Designing a nanobody against a Bacteroidota helix-turn-helix protein

A tyrosine sits on a helix at the site considered here, offering a broad aromatic face in a neighbourhood of arginines, lysines and glutamates. It belongs to our target, a helix-turn-helix protein from Bacteroidota, and the binder is a 119-residue nanobody. All the structures and binding effects below come from computation, and none has been measured.

Target sequence: MGEYLLDVSEDLVYPELGKQHRHLLLSIALRIKELRKNAGITQEDFYLHTNIHIARIETGKQNISVSTLQRICGYLGVSIQDFFLQLKE

Starting nanobody: QVQLAETGGGLVQPGGARTLSCAASESIEDFALLGWYRQAPGKPRELVAEITDDDFTFYGDSLKGRFTISRDNAANTVNLQMNNLAPEDTALYYCNAFRLLRGESFEYWGQGTQVTVSS

In silico complex, binder last:
Amino acid sequence: MGEYLLDVSEDLVYPELGKQHRHLLLSIALRIKELRKNAGITQEDFYLHTNIHIARIETGKQNISVSTLQRICGYLGVSIQDFFLQLKE
Amino acid sequence: QVQLAETGGGLVQPGGARTLSCAASESIEDFALLGWYRQAPGKPRELVAEITDDDFTFYGDSLKGRFTISRDNAANTVNLQMNNLAPEDTALYYCNAFRLLRGESFEYWGQGTQVTVSS
């Protein structure tokens, strides 16, 4: 599993890179959850239609590929460009 | 900060049943994902069951039909009903939970409770 608390020396040298990564994954997770809930799509519906366990992604702890995010955005009815343009920091 | 405490483990005979309970020190109503994992000695930890915040459930491939996860928000517990137990179910069973709070994600694990199936 990831060792992000892990290398304390590296965190001291490059703290903004680790922080940005954690913030990005959580921001993506929160945006997905918001879009899904606003669309009235349950996590079960999401799984049955896409085979993606969206609840794990919505924890903000699971890294995802760009292709997976593209599939998520497609099901939610947004472009990946618009997804990132409206992403709250 | 959230503590998870498993109970209900012990020795059980093959074909028997057992309910594991995981008590949380804070309300579980807003937890993003709750689950049970298990680990037998010398083997990797594996998924037993998960329940989402809209109550959709997932189970490990070999456990379908024998195990049932549920949650009781009033009691702050996540429960695992295990039926028709066999020696291969012998393992240390862990409760796991994820909580999203104020722009942060937190993951919690319990200490585990041992289930031992013998004849």
């Amino acid at each position: 599993m990831g060792e992000y608390l892990l290398d304390v020396s590296e965190d001291l040298v490059y703290p903004e890179l680790g922080k940005q990564h954690r913030h990005l994954l959580l921001s993506i997770a929160l945006r997905i959850k918001e879009l899904r809930k606003n669309a009235g799509i349950t996590q079960e519906d999401f799984y049955l239609h896409t085979n993606i366990h969206i609840a794990r992604i919505e924890t903000g702890k699971q890294n995802i590929s760009v292709s997976t995010l593209q599939r998520i955005c497609g099901y939610l009815g947004v472009s990946i460009q618009d997804f990132f343009l409206q992403l709250k920091e | 900060q959230v503590q998870l405490a498993e109970t209900g483990g012990g020795l059980v005979q093959p074909g028997g049943a057992r309910t594991l309970s995981c008590a949380a020190s804070e309300s579980i109503e807003d937890f993003a994902l709750l689950g049970w994992y298990r680990q037998a000695p010398g083997k990797p930890r594996e998924l037993v069951a998960e329940i989402t915040d809209d109550d959709f459930t997932f189970y490990g491939d070999s456990l379908k039909g024998r195990f049932t996860i549920s949650r009781d928000n009033a009691a702050n517990t996540v429960n695992l009903q295990m039926n028709n137990l066999a020696p291969e179910d012998t393992a240390l069973y862990y409760c796991n939970a994820f909580r999203l709070l104020r722009g942060e994600s937190f993951e919690y694990w319990g200490q585990g409770t041992q289930v031992t199936v013998s004849s």

Residues are numbered sequentially along each chain, without an antibody numbering scheme. Edits always refer to the nanobody. Of its three binding loops, CDR2 lies along the target's Q43, E44 and that tyrosine, Y47, while CDR1 meets the target's R56 and T59, and CDR3 covers T59 and K61. Each candidate is built from the best design so far and compared with it.

1. What does L33F+F58Q do to the starting design? L33 in CDR1 rests against the target's R56 and T59, and F58 in CDR2 against its Y47 and H53. Predicted affinity is much lower, and the edits are dropped. No reliable binding pose emerges, so there are no new contacts to inspect. A bulky ring at 33 may crowd the target's helix, or glutamine may be too polar for the surface beside Y47.

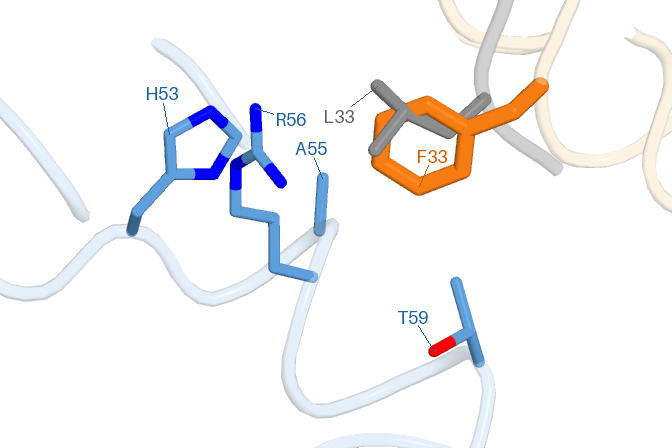
L33F near the target's H53, A55, R56 and T59, with the old side chain in gray, the new one in orange and target residues in blue. In every panel, a dashed line is a polar contact in that particular model; some don't hold up in repeat predictions, and the text doesn't count them.

2. How does E50G+D53S+F58R fare? E50 forms a salt bridge with the target's R56 and a hydrogen bond with its H53. The nanobody's D53 pairs with target K33 and hydrogen-bonds to Q43, while F58 lies against Y47 and H53. The trio is predicted to destabilize the complex severely, leaving its geometry uncertain. Removing two acids and adding an arginine probably suits this patch of positive side chains poorly.

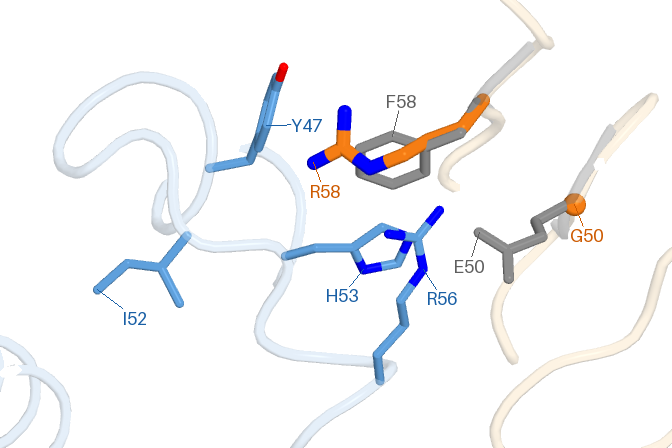
F58R and E50G laid onto the earlier design's pose, near the target's Y47, H53 and R56.

3. What about D54S+L100Q? D54 leans on the target's Q43 and hydrogen-bonds to its backbone, and L100 in CDR3 contacts target T59. Predicted affinity is lower. Q100 finds hydrogen bonds to the target's K33 and E58 backbone, but S54 hardly reaches Q43. The nanobody also loses D53's salt bridge, T52's contact with target A55 and S105's backbone bond to target K61. The new bonds apparently fail to repay these losses.

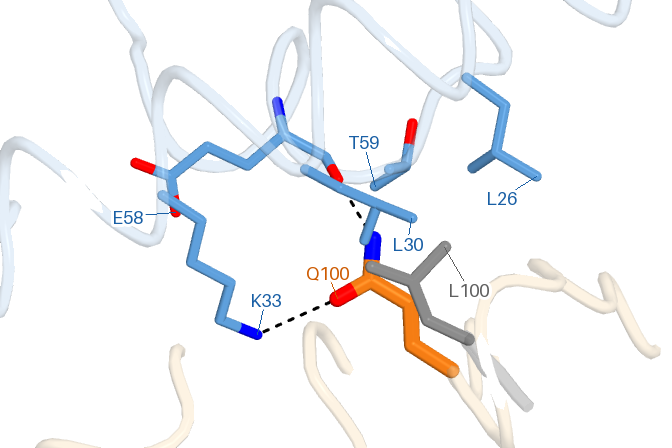
L100Q among the target's L26, L30, K33, E58 and T59.

4. Where does T52K+S105Y+E107L lead? T52 hydrogen-bonds to the target's Q43 and touches A55. S105 bonds to the backbone of target T59 and, through its own backbone, to K61, which E107 only grazes. The result is far lower predicted affinity, with no dependable pose. Two small residues have become large ones, so crowding is plausible, and the lysine brings positive charge to an already basic site.

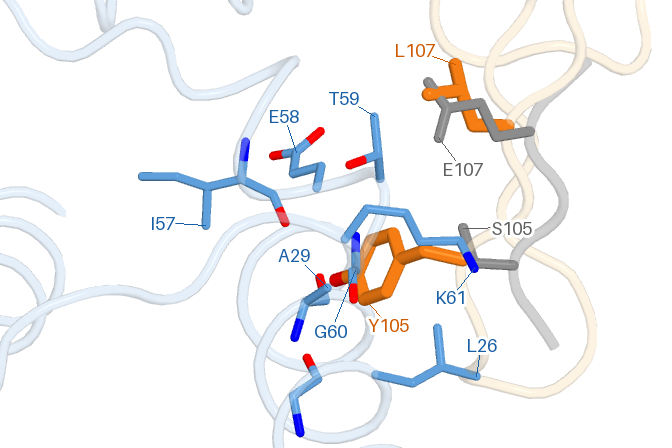
S105Y and E107L laid onto the earlier design's pose, near the target's L25, L26, T59, G60 and K61.

5. What happens with L33I+D53R? L33 contacts the target's R56 and T59, and D53 engages its K33 and Q43. This pair is predicted to destabilize the complex greatly, and the nanobody cannot be placed with confidence. Isoleucine merely reshapes a hydrophobic side chain, whereas arginine reverses the charge facing target K33. That makes D53R the likelier cause.

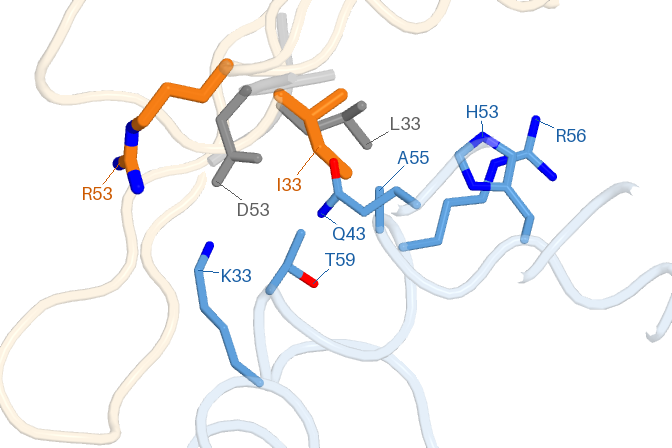
L33I and D53R laid onto the earlier design's pose, near the target's K33, Q43, R56 and T59.

6. How does L33F+D54T compare? The leucine sits against the target's R56 and T59, and the aspartate against its Q43, bonding to the backbone there. Predicted affinity is far lower, with no trustworthy model of the complex. Both candidates containing F33 have now gone this way, which fits limited room at that position. Each had a second edit, though, and losing the acid at 54 could matter here.

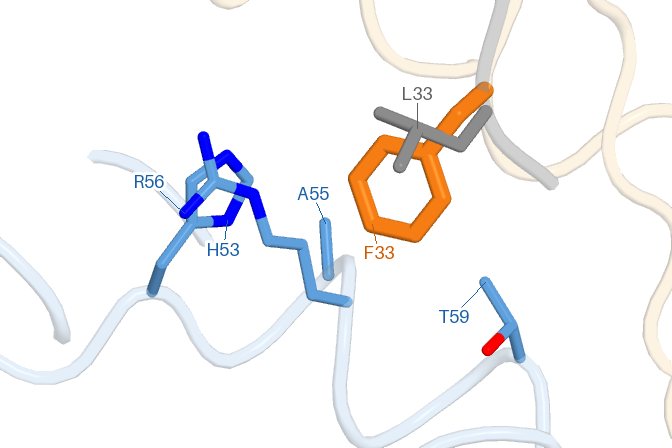
L33F laid onto the earlier design's pose, beside the target's H53, A55, R56 and T59.

7. What comes of L33I+F98H? L33 touches the target's R56 and T59, while F98 in CDR3 spans its T59 and K61. Predicted affinity is higher, and this becomes the best design so far. I33 adds target A55 to the leucine's contacts, while H98 keeps only T59. Elsewhere, D54 gains a salt bridge with target R36 and touches T42, and F56 reaches Q43. The nanobody may be seating more closely, though neither edit can be credited alone. Since I33 is tolerated here, suspicion in candidate 5 falls further on D53R.

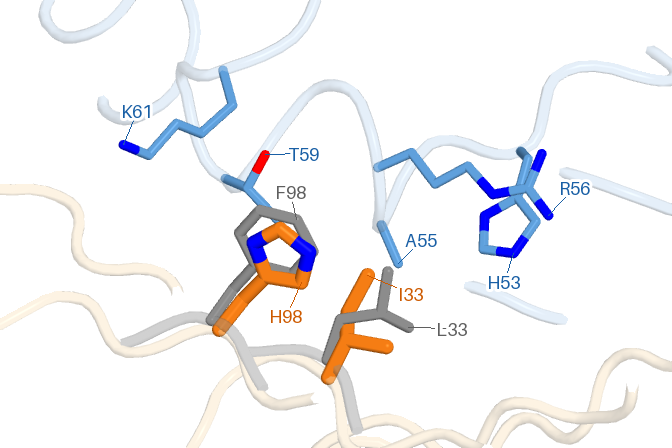
L33I and F98H beside the target's A55, R56, T59 and K61.

8. What is the effect of D54E+L100I? D54 now pairs with the target's R36, touches T42 and Q43, and bonds to the Q43 backbone. L100 contacts target T59. The edits are predicted to stabilize the complex, and both are carried forward. E54 keeps the salt bridge and the hold on Q43, while I100 extends to the target's L26 and L30. Contacts with target T42, and between F58 and target R56, disappear. Covering hydrophobic leucines while preserving the charge pair is a plausible source of the gain.

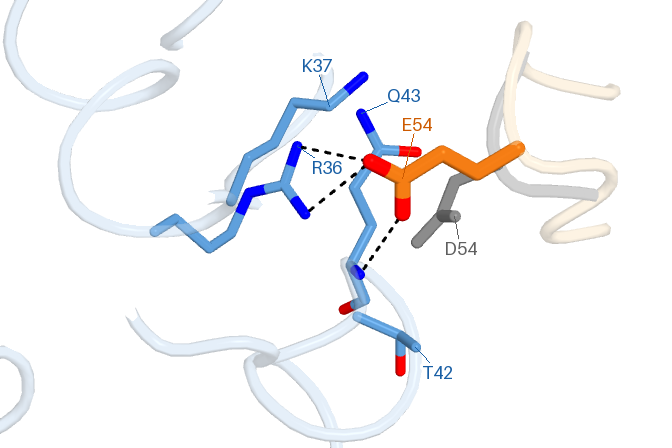
D54E near the target's R36, K37, T42 and Q43.

9. How does the design respond to D53V+E54Q+H98Q? D53 and E54 form salt bridges with the target's K33 and R36 respectively, E54 also holds Q43, and H98 touches target T59. Predicted affinity is much lower, and no convincing pose is found. Glutamine has roughly glutamate's shape without its charge, and valine is hydrophobic. Neutralizing both acids is the likely problem, although H98Q may contribute.

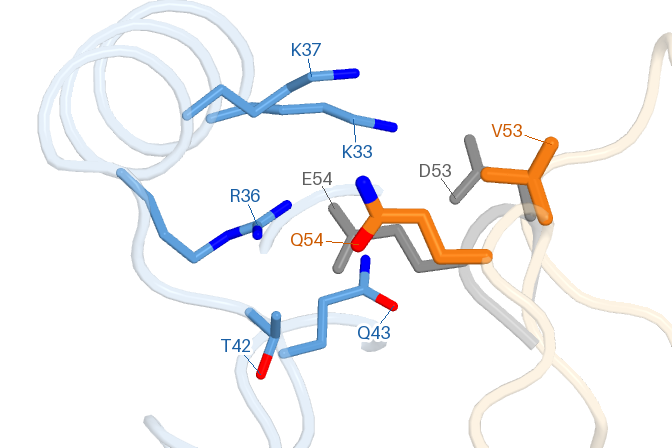
E54Q and D53V laid onto the earlier design's pose, near the target's K33, R36 and Q43.

10. What does F58M+S105A change? F58 lies against the target's Y47 and H53, and S105 hydrogen-bonds with its T59 and K61. Predicted affinity is about the same, so the edits are not kept. M58 covers the same residues as the ring did. A105 gives up the hydrogen bonds and nestles against target G60 and K61, while the nanobody's Y37 gains a bond to target R56 and E50 settles against H53. Neither the ring nor the serine hydroxyl seems essential.

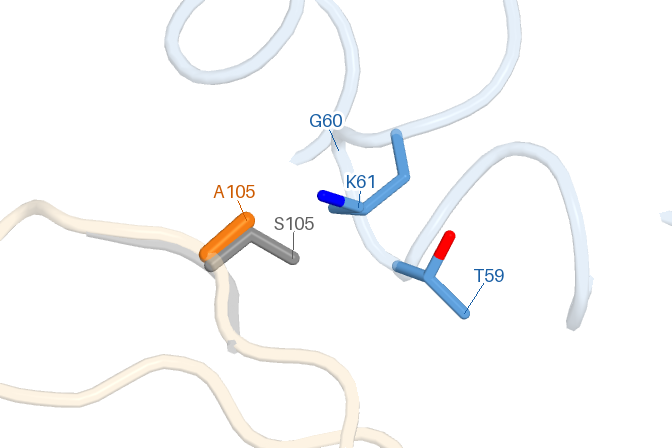
S105A beside the target's T59, G60 and K61.

11. What follows from F56I+F106K? F56 in CDR2 spreads across the target's Q43, E44, Y47 and H53, whereas F106 only brushes its K61. The pair is predicted to destabilize the complex substantially. I56 retains only E44, K106 remains at the margin, and H98 picks up target K61. Losing the ring's broad coverage is the most visible explanation, though a lysine near K61 could also be unfavorable.

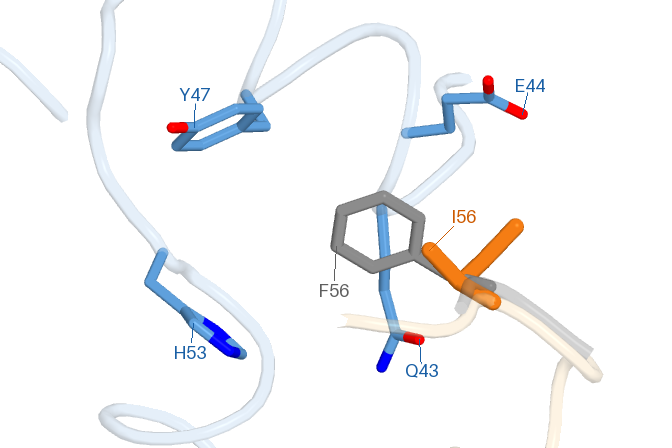
F56I beside the target's Q43, E44, Y47 and H53.

12. And A32V+F58M+S105A? A32 in CDR1 scarcely reaches the target's T59, F58 contacts its Y47 and H53, and S105 bonds with T59 and K61. Predicted affinity is higher, and all three edits enter the best design so far. V32 fits against target E58 and T59, M58 and A105 sit as in candidate 10, and D53 regains a hydrogen bond to target Q43. Because the other two edits were neutral without it, A32V earns the credit here, probably by filling space that alanine left empty.

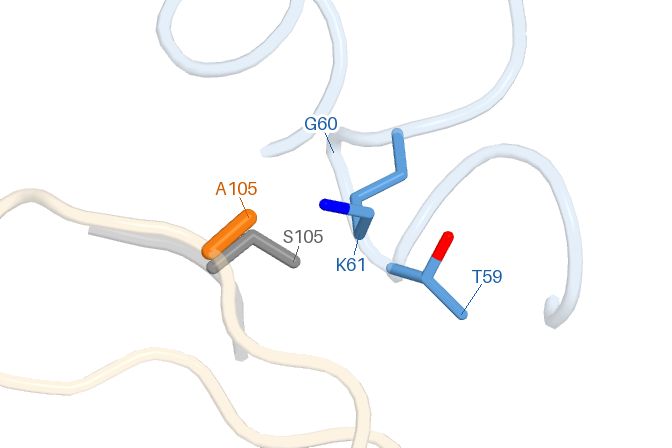
S105A against the target's T59, G60 and K61.

13. Does I33L+T52S make a difference? I33 contacts the target's A55, R56 and T59, while T52 touches A55 and Q43 and hydrogen-bonds to the latter. Predicted affinity is essentially unchanged, and the design stays as it was. Both replacements lose A55, but S52 keeps the hydrogen bond. D53's bond to target Q43 and I100's contact with T59 go, while E50 and H98 gain contact with target R56 and K61 respectively. These small shifts appear to balance.

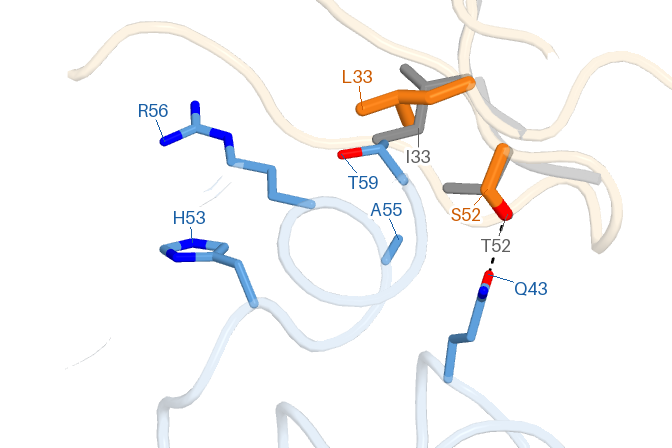
I33L and T52S near the target's Q43, A55, R56 and T59.

14. What does E54T+F56M bring? E54 pairs with the target's R36 and holds Q43, and F56 covers its Q43, E44, Y47 and H53. Predicted affinity is far lower, and the modelled pose is unreliable. Threonine cannot form the salt bridge, and methionine lacks a flat aromatic face. Either change could account for the result.

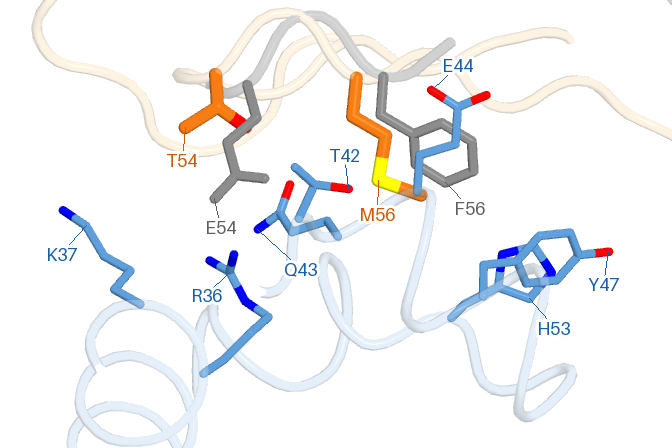
F56M and E54T near the target's R36, Q43, E44, Y47 and H53.

15. How does F56N+I100Y turn out? F56 reaches from the target's Q43 and E44 to its Y47 and H53, and I100 at this stage touches target L26 and T59. The combination is predicted to destabilize the complex strongly. Y100 adds target L30 and a bond to the E58 backbone, but N56 loses Y47 and H53. E54 gains a salt bridge with target K33 yet comes close to the like-charged E58, while E50, T52 and D53 each lose an interaction. The disturbance across CDR2 probably outweighs anything the tyrosine offers.

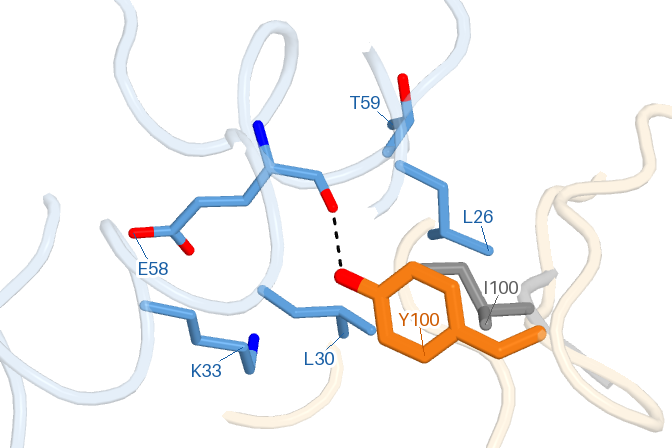
I100Y among the target's L26, L30, K33, E58 and T59.

16. What is the outcome of D53S+F56L? D53 engages the target's K33 and Q43, and F56 lies over its Q43, E44, Y47 and H53. Predicted affinity is lower. S53 loses the salt bridge and only skims Q43, while L56 keeps Q43 and E44 but misses Y47 and H53. Hydrophobicity alone seems not to replace the ring's reach, though the missing charge could also explain the decline.

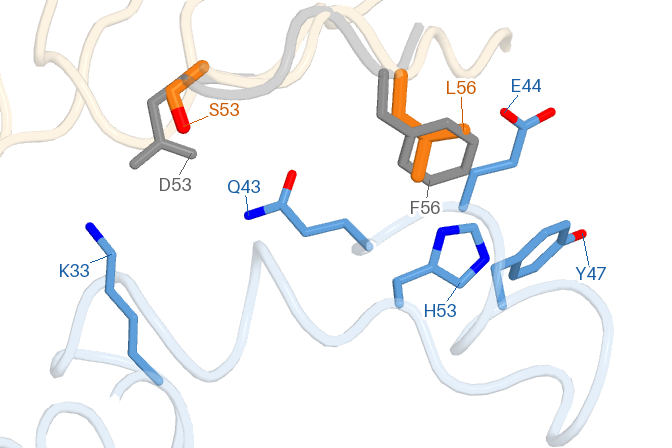
F56L and D53S near the target's K33, Q43, E44, Y47 and H53.

17. Where does I33L+T52S+H98N land? I33 contacts the target's A55, R56 and T59, T52 its Q43 and A55, and H98 its T59. There is no appreciable change in predicted affinity, and the edits are left behind. L33 and S52 behave as in candidate 13. N98 keeps T59 and hydrogen-bonds to target K61, which also gains a salt bridge from E107, while D53's bond to Q43 and A105's contact with G60 are lost. Position 98 seems to accept either polar residue, and new bonds need not bring a net gain.

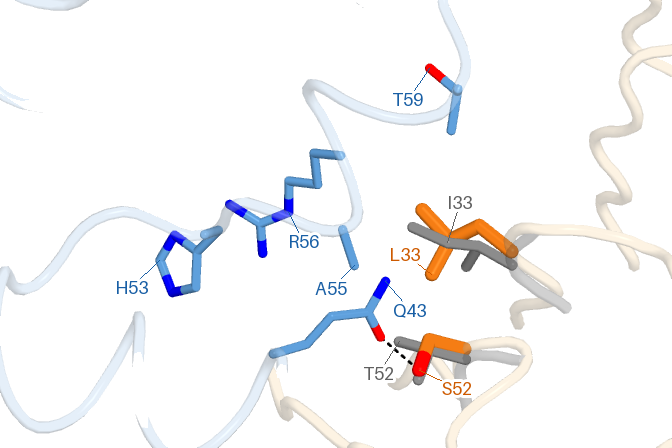
I33L and T52S beside the target's Q43, H53, A55, R56 and T59.

18. What happens under E50G+E54D+M58I? E50 binds the target's R56 and H53, E54 its R36 and Q43, and M58 rests against its Y47 and H53. Predicted affinity is much lower, with no well-defined pose. Aspartate served at 54 in earlier designs, which points toward the other edits. E50G also appeared in candidate 2, making the lost salt bridge a reasonable suspect, although a branched residue at 58 may fit badly too.

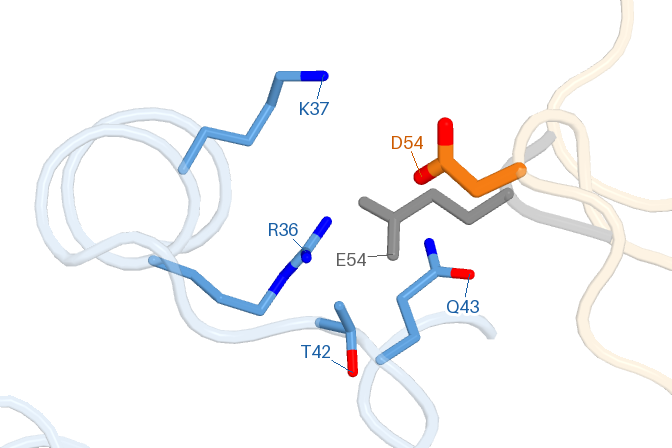
E54D laid onto the earlier design's pose, near the target's R36, K37, T42 and Q43.

19. How does D53E+F56E fare? D53 pairs with the target's K33 and bonds to Q43, and F56 covers its Q43, E44, Y47 and H53. These edits are predicted to destabilize the complex severely, and the pose is too uncertain to interpret. D53E preserves the charge, though its extra length may matter. F56E looks more disruptive, removing the ring and placing an acid near the target's own E44.

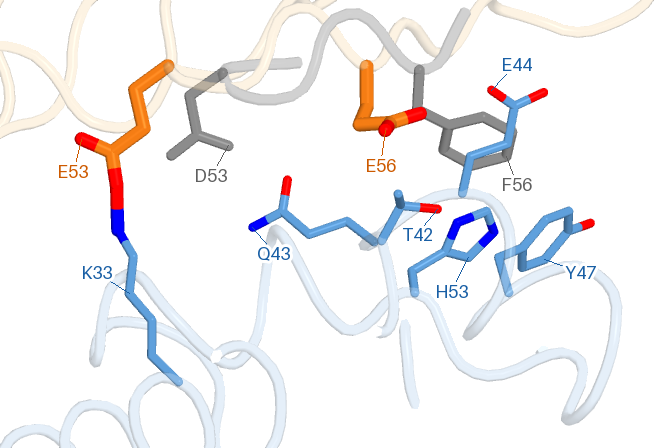
F56E and D53E near the target's K33, Q43, E44, Y47 and H53.

The best design overall is candidate 12, which differs from the start by A32V+L33I+D54E+F58M+F98H+L100I+S105A. Its predicted affinity is much higher than that of the starting nanobody, and its interface is modelled with confidence.

Final nanobody: QVQLAETGGGLVQPGGARTLSCAASESIEDFVILGWYRQAPGKPRELVAEITDEDFTMYGDSLKGRFTISRDNAANTVNLQMNNLAPEDTALYYCNAHRILRGEAFEYWGQGTQVTVSS

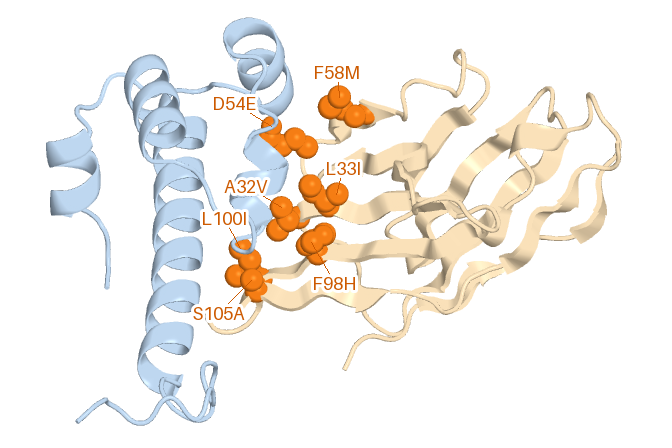
The whole final complex, with the target in pale blue, the nanobody in pale orange and side chains that differ from the start as orange spheres.

The predictions favor a binder whose CDR2 combines acids with an aromatic ring. E50 faces the target's R56, D53 its K33, and a glutamate or aspartate at 54 its R36. F56 covers the target's Q43, E44, Y47 and H53. Every candidate that removes one of these charges or that ring has lower predicted affinity, although each also carries other edits. Alongside them, position 52 suits threonine or serine for bonding to target Q43, and position 58 suits methionine or phenylalanine against target Y47.

Around the target's T59, the predictions favor modest hydrophobic side chains: valine at 32, which is the most clearly isolated gain, isoleucine or leucine at 33, and isoleucine at 100, reaching toward target L26. Histidine or asparagine fits at 98, and alanine or serine at 105. They argue against positive charge in CDR2 and, more tentatively, against bulky residues at 33, 52 and 105. Extra hydrogen bonds from CDR3 do not appear to make up for a weakened CDR2.